# Mutating a nanobody against methylmalonyl-CoA epimerase

Target, methylmalonyl-CoA epimerase from Actinomycetota: MNIRRVNHLGIVVHDLDKAMRSFTDNLGLELDHIERYGDELDIAFLPCGETLVELIKPLTDRGFNAHYLRQQGPGIQHVAFEVDDLEAALEELAARGVEPMGDAPMPGAGGTRIAFLDPKAFGGILVELCEQIS

Starting nanobody: EVQLQESGGGLVQAGGSLRLSCAASGRTSSIVIVGWFRQAPGKEREFVAEILGYDGSTYYADSVKGRFTISRDNAKNTVYLQMNSLKPEDTAVYYCAADSIPFGDYDYWGQGTQVTVSS

Backbone model:
Amino acid sequence: MNIRRVNHLGIVVHDLDKAMRSFTDNLGLELDHIERYGDELDIAFLPCGETLVELIKPLTDRGFNAHYLRQQGPGIQHVAFEVDDLEAALEELAARGVEPMGDAPMPGAGGTRIAFLDPKAFGGILVELCEQIS
Amino acid sequence: EVQLQESGGGLVQAGGSLRLSCAASGRTSSIVIVGWFRQAPGKEREFVAEILGYDGSTYYADSVKGRFTISRDNAKNTVYLQMNSLKPEDTAVYYCAADSIPFGDYDYWGQGTQVTVSS
Repeated sequence: MNIRRVNHLGIVVHDLDKAMRSFTDNLGLELDHIERYGDELDIAFLPCGETLVELIKPLTDRGFNAHYLRQQGPGIQHVAFEVDDLEAALEELAARGVEPMGDAPMPGAGGTRIAFLDPKAFGGILVELCEQIS
Repeated sequence: EVQLQESGGGLVQAGGSLRLSCAASGRTSSIVIVGWFRQAPGKEREFVAEILGYDGSTYYADSVKGRFTISRDNAKNTVYLQMNSLKPEDTAVYYCAADSIPFGDYDYWGQGTQVTVSS
């Protein structure tokens, strides 16, 4: 597979507005837009060079992101690497014994298709692969 | 596809205990979260408890916290709900559910098992 770049850092937060203002006011980043992902997440996109800072607010007390916040507090939850061909990348990873975490591929935010990888393959680090569609 | 089958429901007196089981089959490696929900007659279905497959972390509805324990046996692809100190208001059909979509919501559901708590 060919890794093009780090696409984004996924940063889970309690309060999206407060977190956005922290990054815009203190670092001078600009908000590109906010996207709602299903009924589950609000995501703020803050471009930084070729990489996005994605601030992610879970909308419920349930689910993977809410568990992260309760256990870890706000923080960098995952890193996403951009690939040209997500299905081919997943086939190469399967041949190496690396499985997705959950269904893959799936729709991602920001016009992407994505797959999360089993964190055991990365020493507990949550890794995403994404393919930019648009 | 993921299939879920609940078992262990029944009739029990108030103060008693039951253990529910949820056996998963099919593409069980894709399961991110398993949870329990319940629905009493005339009420909307409500969340009870959930457990992450990745690290085993748990979350409980306030109404069951301290009385119910969710756990898993990965070798059997089975999740359990230990229900202690049961009350008549715990009477409901209990549903097992699975979420196979990271950052999504529950997309697979069992058919339910009846729990009846008599006073």

The target site combines hydrophobic residues, including L41, F64, M101, M106 and F116, with polar and charged ones, including E40, R62, H67, R70 and D103. All three complementarity-determining regions (CDRs) of the nanobody reach it.

Numbering is sequential along each chain and follows no antibody scheme. Residues below belong to the binder unless marked as the target's. All structures and outcomes are computed, with no binding measurements behind them. Each step mutates the incumbent, the best design so far.

## Step 1

How does the starting design respond to S30D + Y54I + D55L + S100G?

Prediction: The modelled interface deteriorates sharply. Originally, Y54 in CDR2 rests against target P119 and hydrogen-bonds to the backbone of target G124, while S100 in CDR3 bonds to target D103. S30 meets target G102, and D55 grazes target Q71. The mutant cannot be placed reliably, so its contacts are unknown and no single mutation can be blamed.

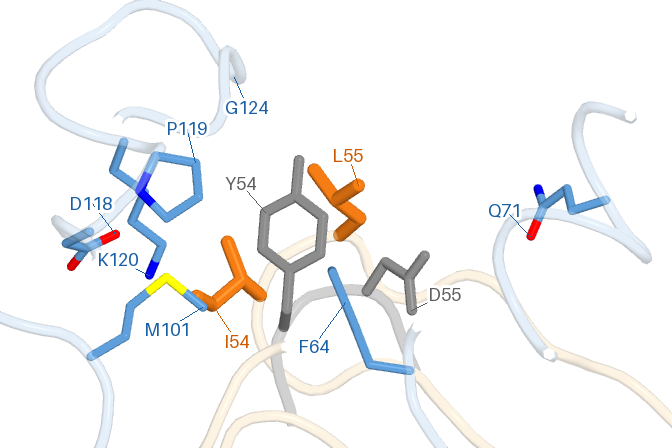
Y54I + D55L near target Q71, P119 and G124, with old side chains gray, new ones orange and target residues blue. Here and below, any dashes link polar atoms that lie close in one sampled model; some don't hold up in repeat predictions, and the text doesn't count them.

## Step 2

What follows from S57N + S100Y?

Prediction: The pair is predicted to be harmless, and the starting design stays. In CDR2, N57 trades a hydrogen bond with target H67 for one with target Q71. Y100 keeps the backbone-to-backbone bond with target D103 and replaces serine's other bond with packing. These exchanges may roughly cancel.

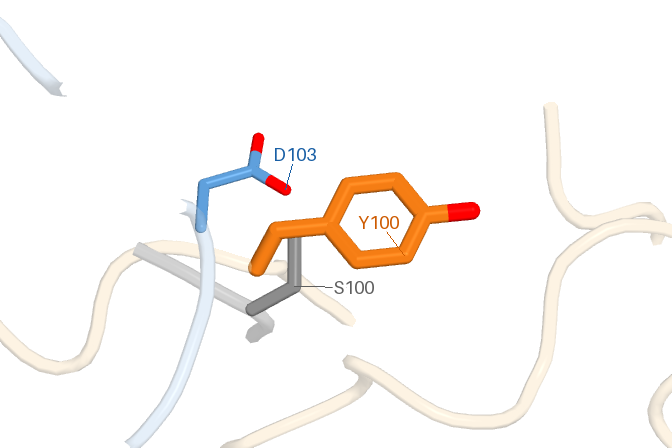
S100Y beside target D103.

## Step 3

How does S100T + P102I, within CDR3, fare?

Prediction: The modelled interface improves, making this the incumbent. T100 retains a hydroxyl and both hydrogen bonds to target D103. I102 keeps proline's contacts with target M101 and F116, leaves target G102 and M106, and reaches target F64. Y54 also gains target F64 and M101. Isoleucine plausibly fills this hydrophobic patch better, though neither mutation is tested alone.

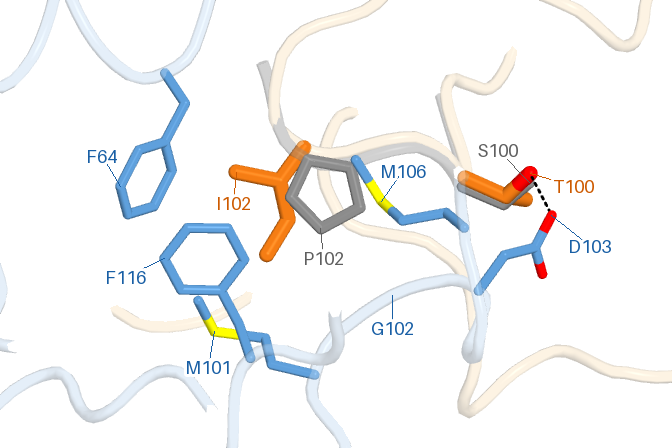
S100T + P102I with target F64, M101, D103 and F116.

## Step 4

What is the effect of S30R + F103L?

Prediction: The modelled interface is essentially unchanged, so the incumbent remains. In CDR1, R30 gives up a hydrogen bond to target D103 and lies against target G102. In CDR3, L103 keeps target Y37, L41 and F116 while exchanging target N65 and H78 for M106. This pocket apparently does not require an aromatic ring.

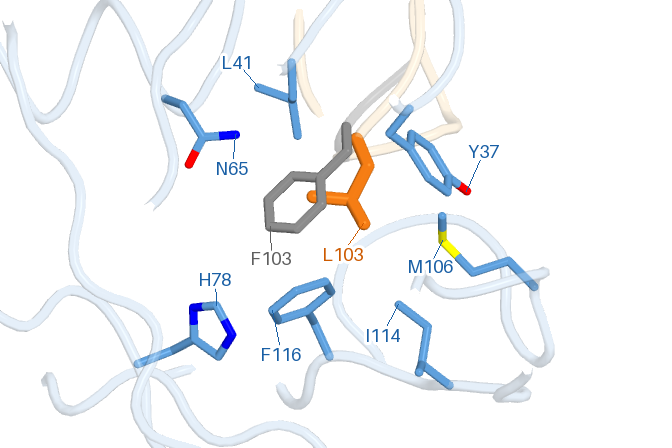
F103L among target Y37, L41, M106 and F116.

## Step 5

Where does T100D + D105P lead?

Prediction: It is strongly disfavored by the calculation. D100 preserves the backbone bond with target D103 but replaces a hydrogen-bonding hydroxyl with a negative charge beside that acid. Further along CDR3, P105 escapes a like charge at target E40 but forfeits the salt bridge to target R62. Both the new repulsion and the lost bridge probably contribute.

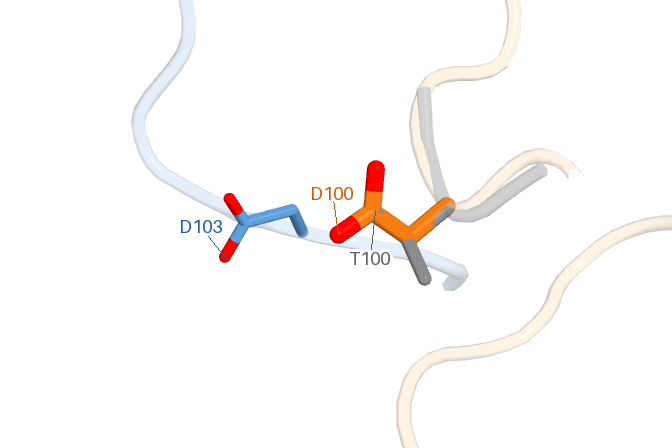
T100D next to target D103.

## Step 6

What happens with I33M + L52K + I101N + F103L?

Prediction: The set is predicted to be harmful and is dropped. M33 in CDR1 extends from target G63 to F64 and H67, and L103 behaves as in step 4. K52 still meets target F64 and H67, and N101 still meets target M106. Placing charged or polar groups against hydrophobic side chains is a plausible cost, although their effects cannot be separated.

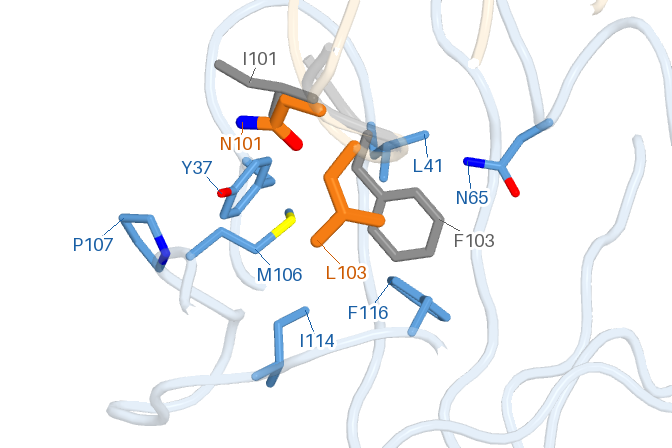
I101N + F103L with target Y37, L41, M106 and F116.

## Step 7

How does the calculation treat R27N + S57F + Y59N + Y106D?

Prediction: The modelled interface deteriorates greatly, and the binder shifts. N27 in CDR1 loses the salt bridge to target D103. In CDR2, F57 loses the hydrogen bond to target H67, and the shorter N59 gives up packing against target D61, R62 and R70. D106 loses only a glancing contact with target R62, from which F47 and E50 also withdraw. Removing several anchors together likely unsettles the pose.

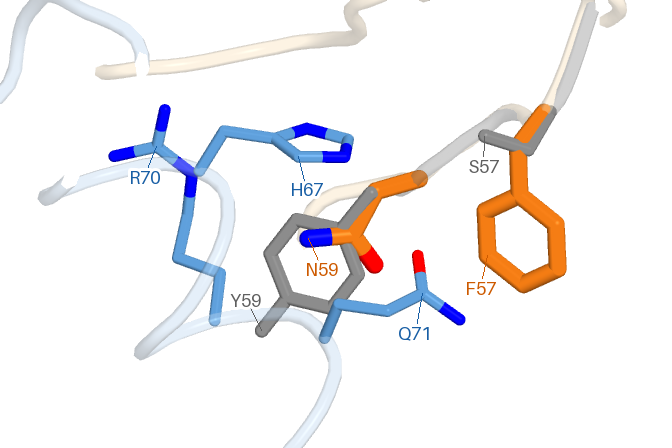
S57F + Y59N near target H67, R70 and Q71, with the old binder overlaid on the new pose.

## Step 8

What does I102W + G104I do?

Prediction: This CDR3 pair is predicted to be very harmful. W102 keeps target F64, M101 and F116, adding target L126 and a hydrogen bond to the backbone of target M101. I104 meets target Y37, whereas glycine only brushed target E40. These gains do not explain the result; crowding or lost glycine flexibility might.

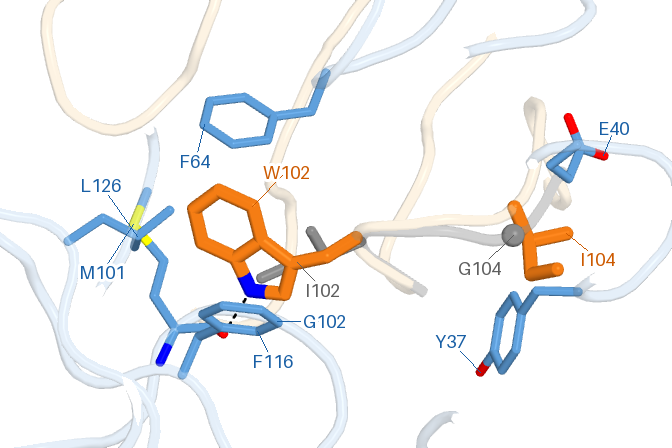
I102W + G104I with target Y37, F64, M101, F116 and L126.

## Step 9

How does L52V + Y54M, within CDR2, compare with the incumbent?

Prediction: It is neither favored nor disfavored, and is not kept. V52 still touches target F64 and H67, and M54 preserves tyrosine's packing with target F64, M101 and P119. Other hydrophobic side chains can apparently cover the same surface.

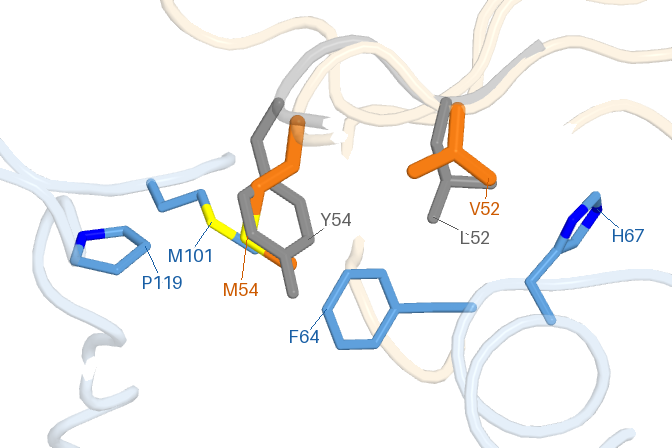
L52V + Y54M against target F64, H67, M101 and P119.

## Step 10

What comes of S30R + V32I + D99Q + F103L?

Prediction: The calculation favors this set, which becomes the incumbent. Where valine made only faint contact, I32 in CDR1 settles against target F64, M101 and G102. Q99 in CDR3 hydrogen-bonds to the backbone of target F64, whereas the shorter aspartate had no steady partner. R30 again meets target G102, and L103 sits among target Y37, L41, M106 and I114. Since S30R + F103L was neutral in step 4, the gain probably involves V32I, D99Q or both.

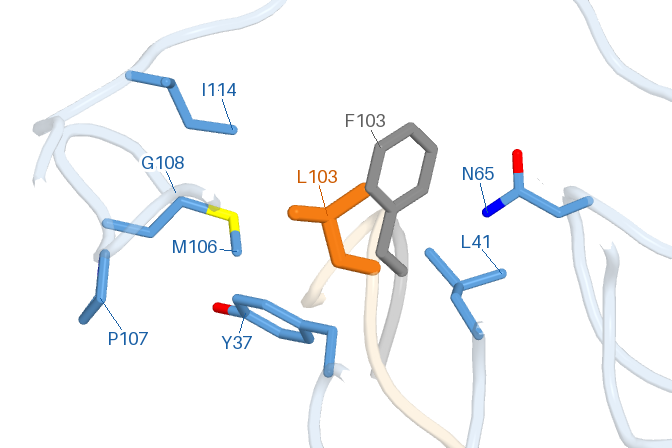
F103L among target Y37, L41, M106 and I114.

## Step 11

What is the outcome of L52I + Y54A + L103I + G104Y?

Prediction: The modelled interface deteriorates. A54 lacks tyrosine's reach to target M101 and P119, and I103 loses target I114. I52 keeps the same partners, while Y104 gains target Y37. The lost hydrophobic packing seems to outweigh that addition.

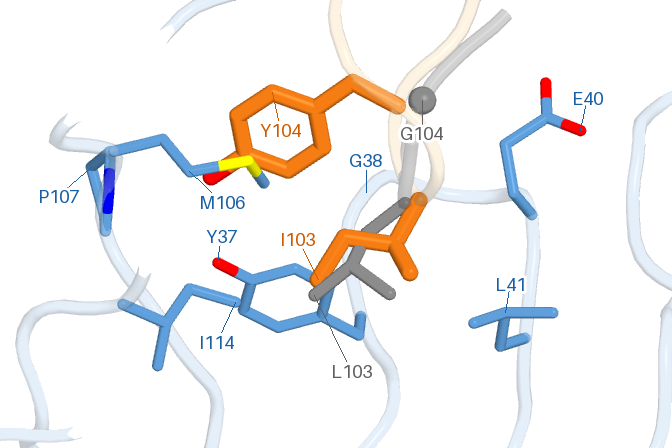
L103I + G104Y near target Y37, L41, M106 and I114.

## Step 12

How does the incumbent respond to I32M + E50Q + Y54L + L103W?

Prediction: The calculation heavily disfavors the combination. Neutral Q50 in CDR2 touches target R62 but loses glutamate's salt bridge to target R70 and its hydrogen bonds to target H67 and the G63 backbone. M32 loses target F64, and L54 swaps target M101 for F64. W103 adds target F116. The broken polar network is a likely cause, though tryptophan's bulk may also matter.

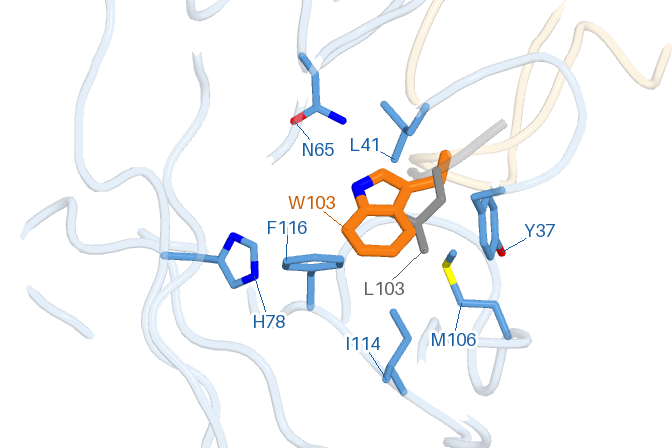
L103W among target Y37, L41, M106, I114 and F116.

## Step 13

What results from I33M + L52S?

Prediction: The pair is predicted to be helpful and is carried forward. M33 spans target G63, F64 and H67, where isoleucine met only the last. The small S52 largely withdraws from target F64 and H67. Meanwhile, Y54 gains target Y68 and a hydrogen bond to the backbone of target G124. Serine may make room for methionine, which in step 6 was paired with the larger K52.

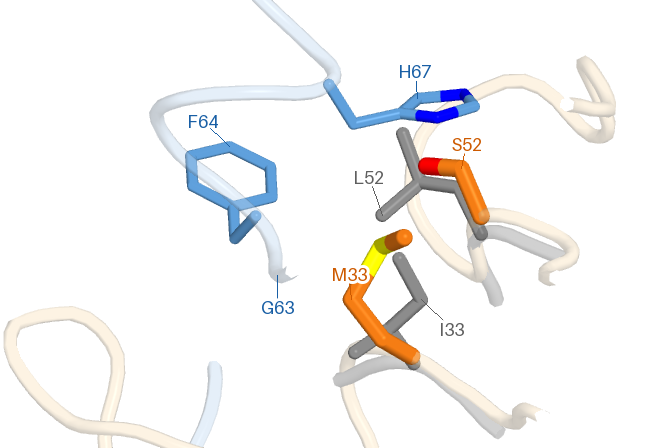
I33M + L52S beside target G63, F64 and H67.

## Step 14

How does Y59M + I102L turn out?

Prediction: The modelled interface holds level, and the incumbent stays. M59 keeps target R70 and adds target H67, while L102 keeps isoleucine's contacts and adds target L126. Losses elsewhere may offset this, as E50 gives up its bridge to target R70 and Y54 leaves target L126.

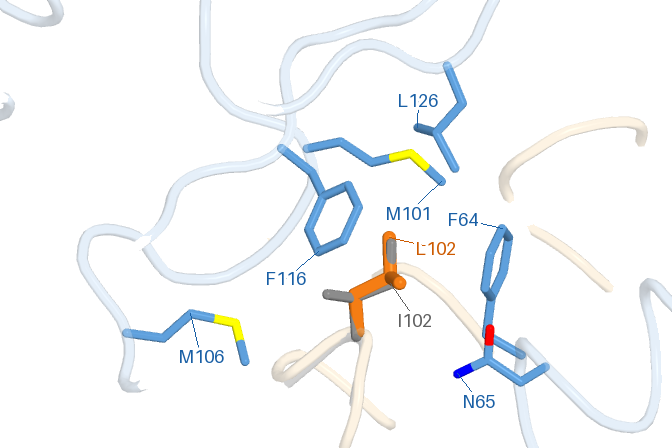
I102L with target F64, N65, M101, F116 and L126.

## Step 15

What does the calculation make of S57T + Y59Q?

Prediction: These mutations are predicted to be harmless but are not adopted. T57 conserves the hydroxyl, the hydrogen bonds to target H67 and the contact with target Q71. Q59 lies against target R70, as tyrosine does.

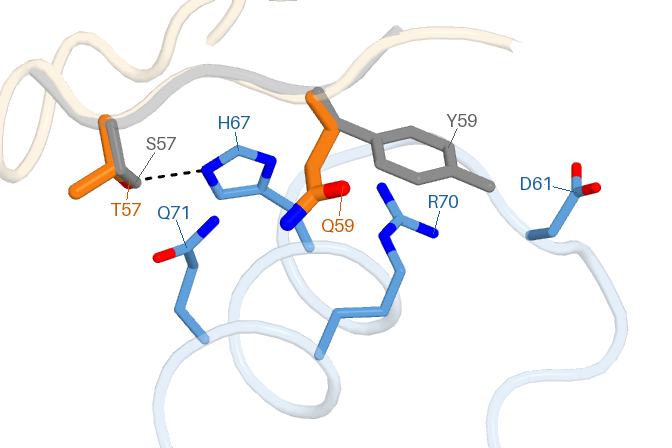
S57T + Y59Q near target H67, R70 and Q71.

## What this target wants from a binder

The best design, from step 13: EVQLQESGGGLVQAGGSLRLSCAASGRTSRIIMVGWFRQAPGKEREFVAEISGYDGSTYYADSVKGRFTISRDNAKNTVYLQMNSLKPEDTAVYYCAAQTIILGDYDYWGQGTQVTVSS

It carries S30R + V32I + I33M + L52S + D99Q + S100T + P102I + F103L. Its interface is confidently modelled and greatly improved over the start.

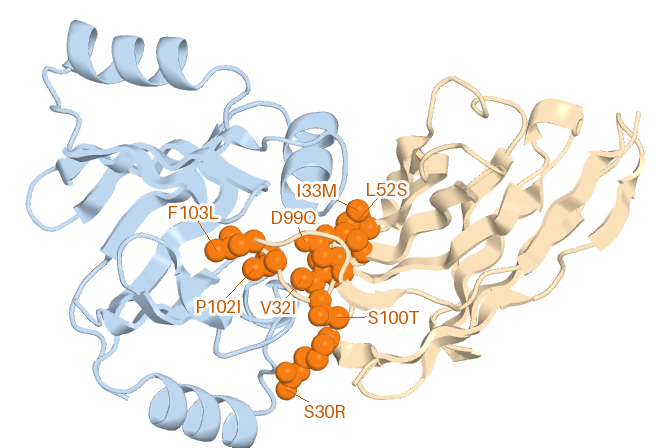
The whole final complex, with the target pale blue, the binder pale orange and side chains that differ from the start as orange spheres.

The predictions favor medium-sized hydrophobic side chains at the core: I32 and M33 around target F64, isoleucine or leucine at 102 against target M101 and F116, and leucine or phenylalanine at 103 beside target Y37 and L41. I101 covers target M106. Position 54 suits tyrosine or methionine, both of which reach target M101 and P119, and a small residue at 52 pairs well with M33.

Around that core, the favored designs keep polar anchors: E50 with target H67 and R70, serine or threonine at 57 with target H67, Q99 with the backbone of target F64, R27 and T100 with target D103, and D105 with target R62.

The calculation disfavors combinations that remove several anchors, put an acid at 100, shrink 54 to alanine, introduce K52 with N101, or bring tryptophan to 102 or 103 or bulk to 104. Because these mutations came in groups, each warning is an inference, and added contacts alone do not ensure a better predicted interface.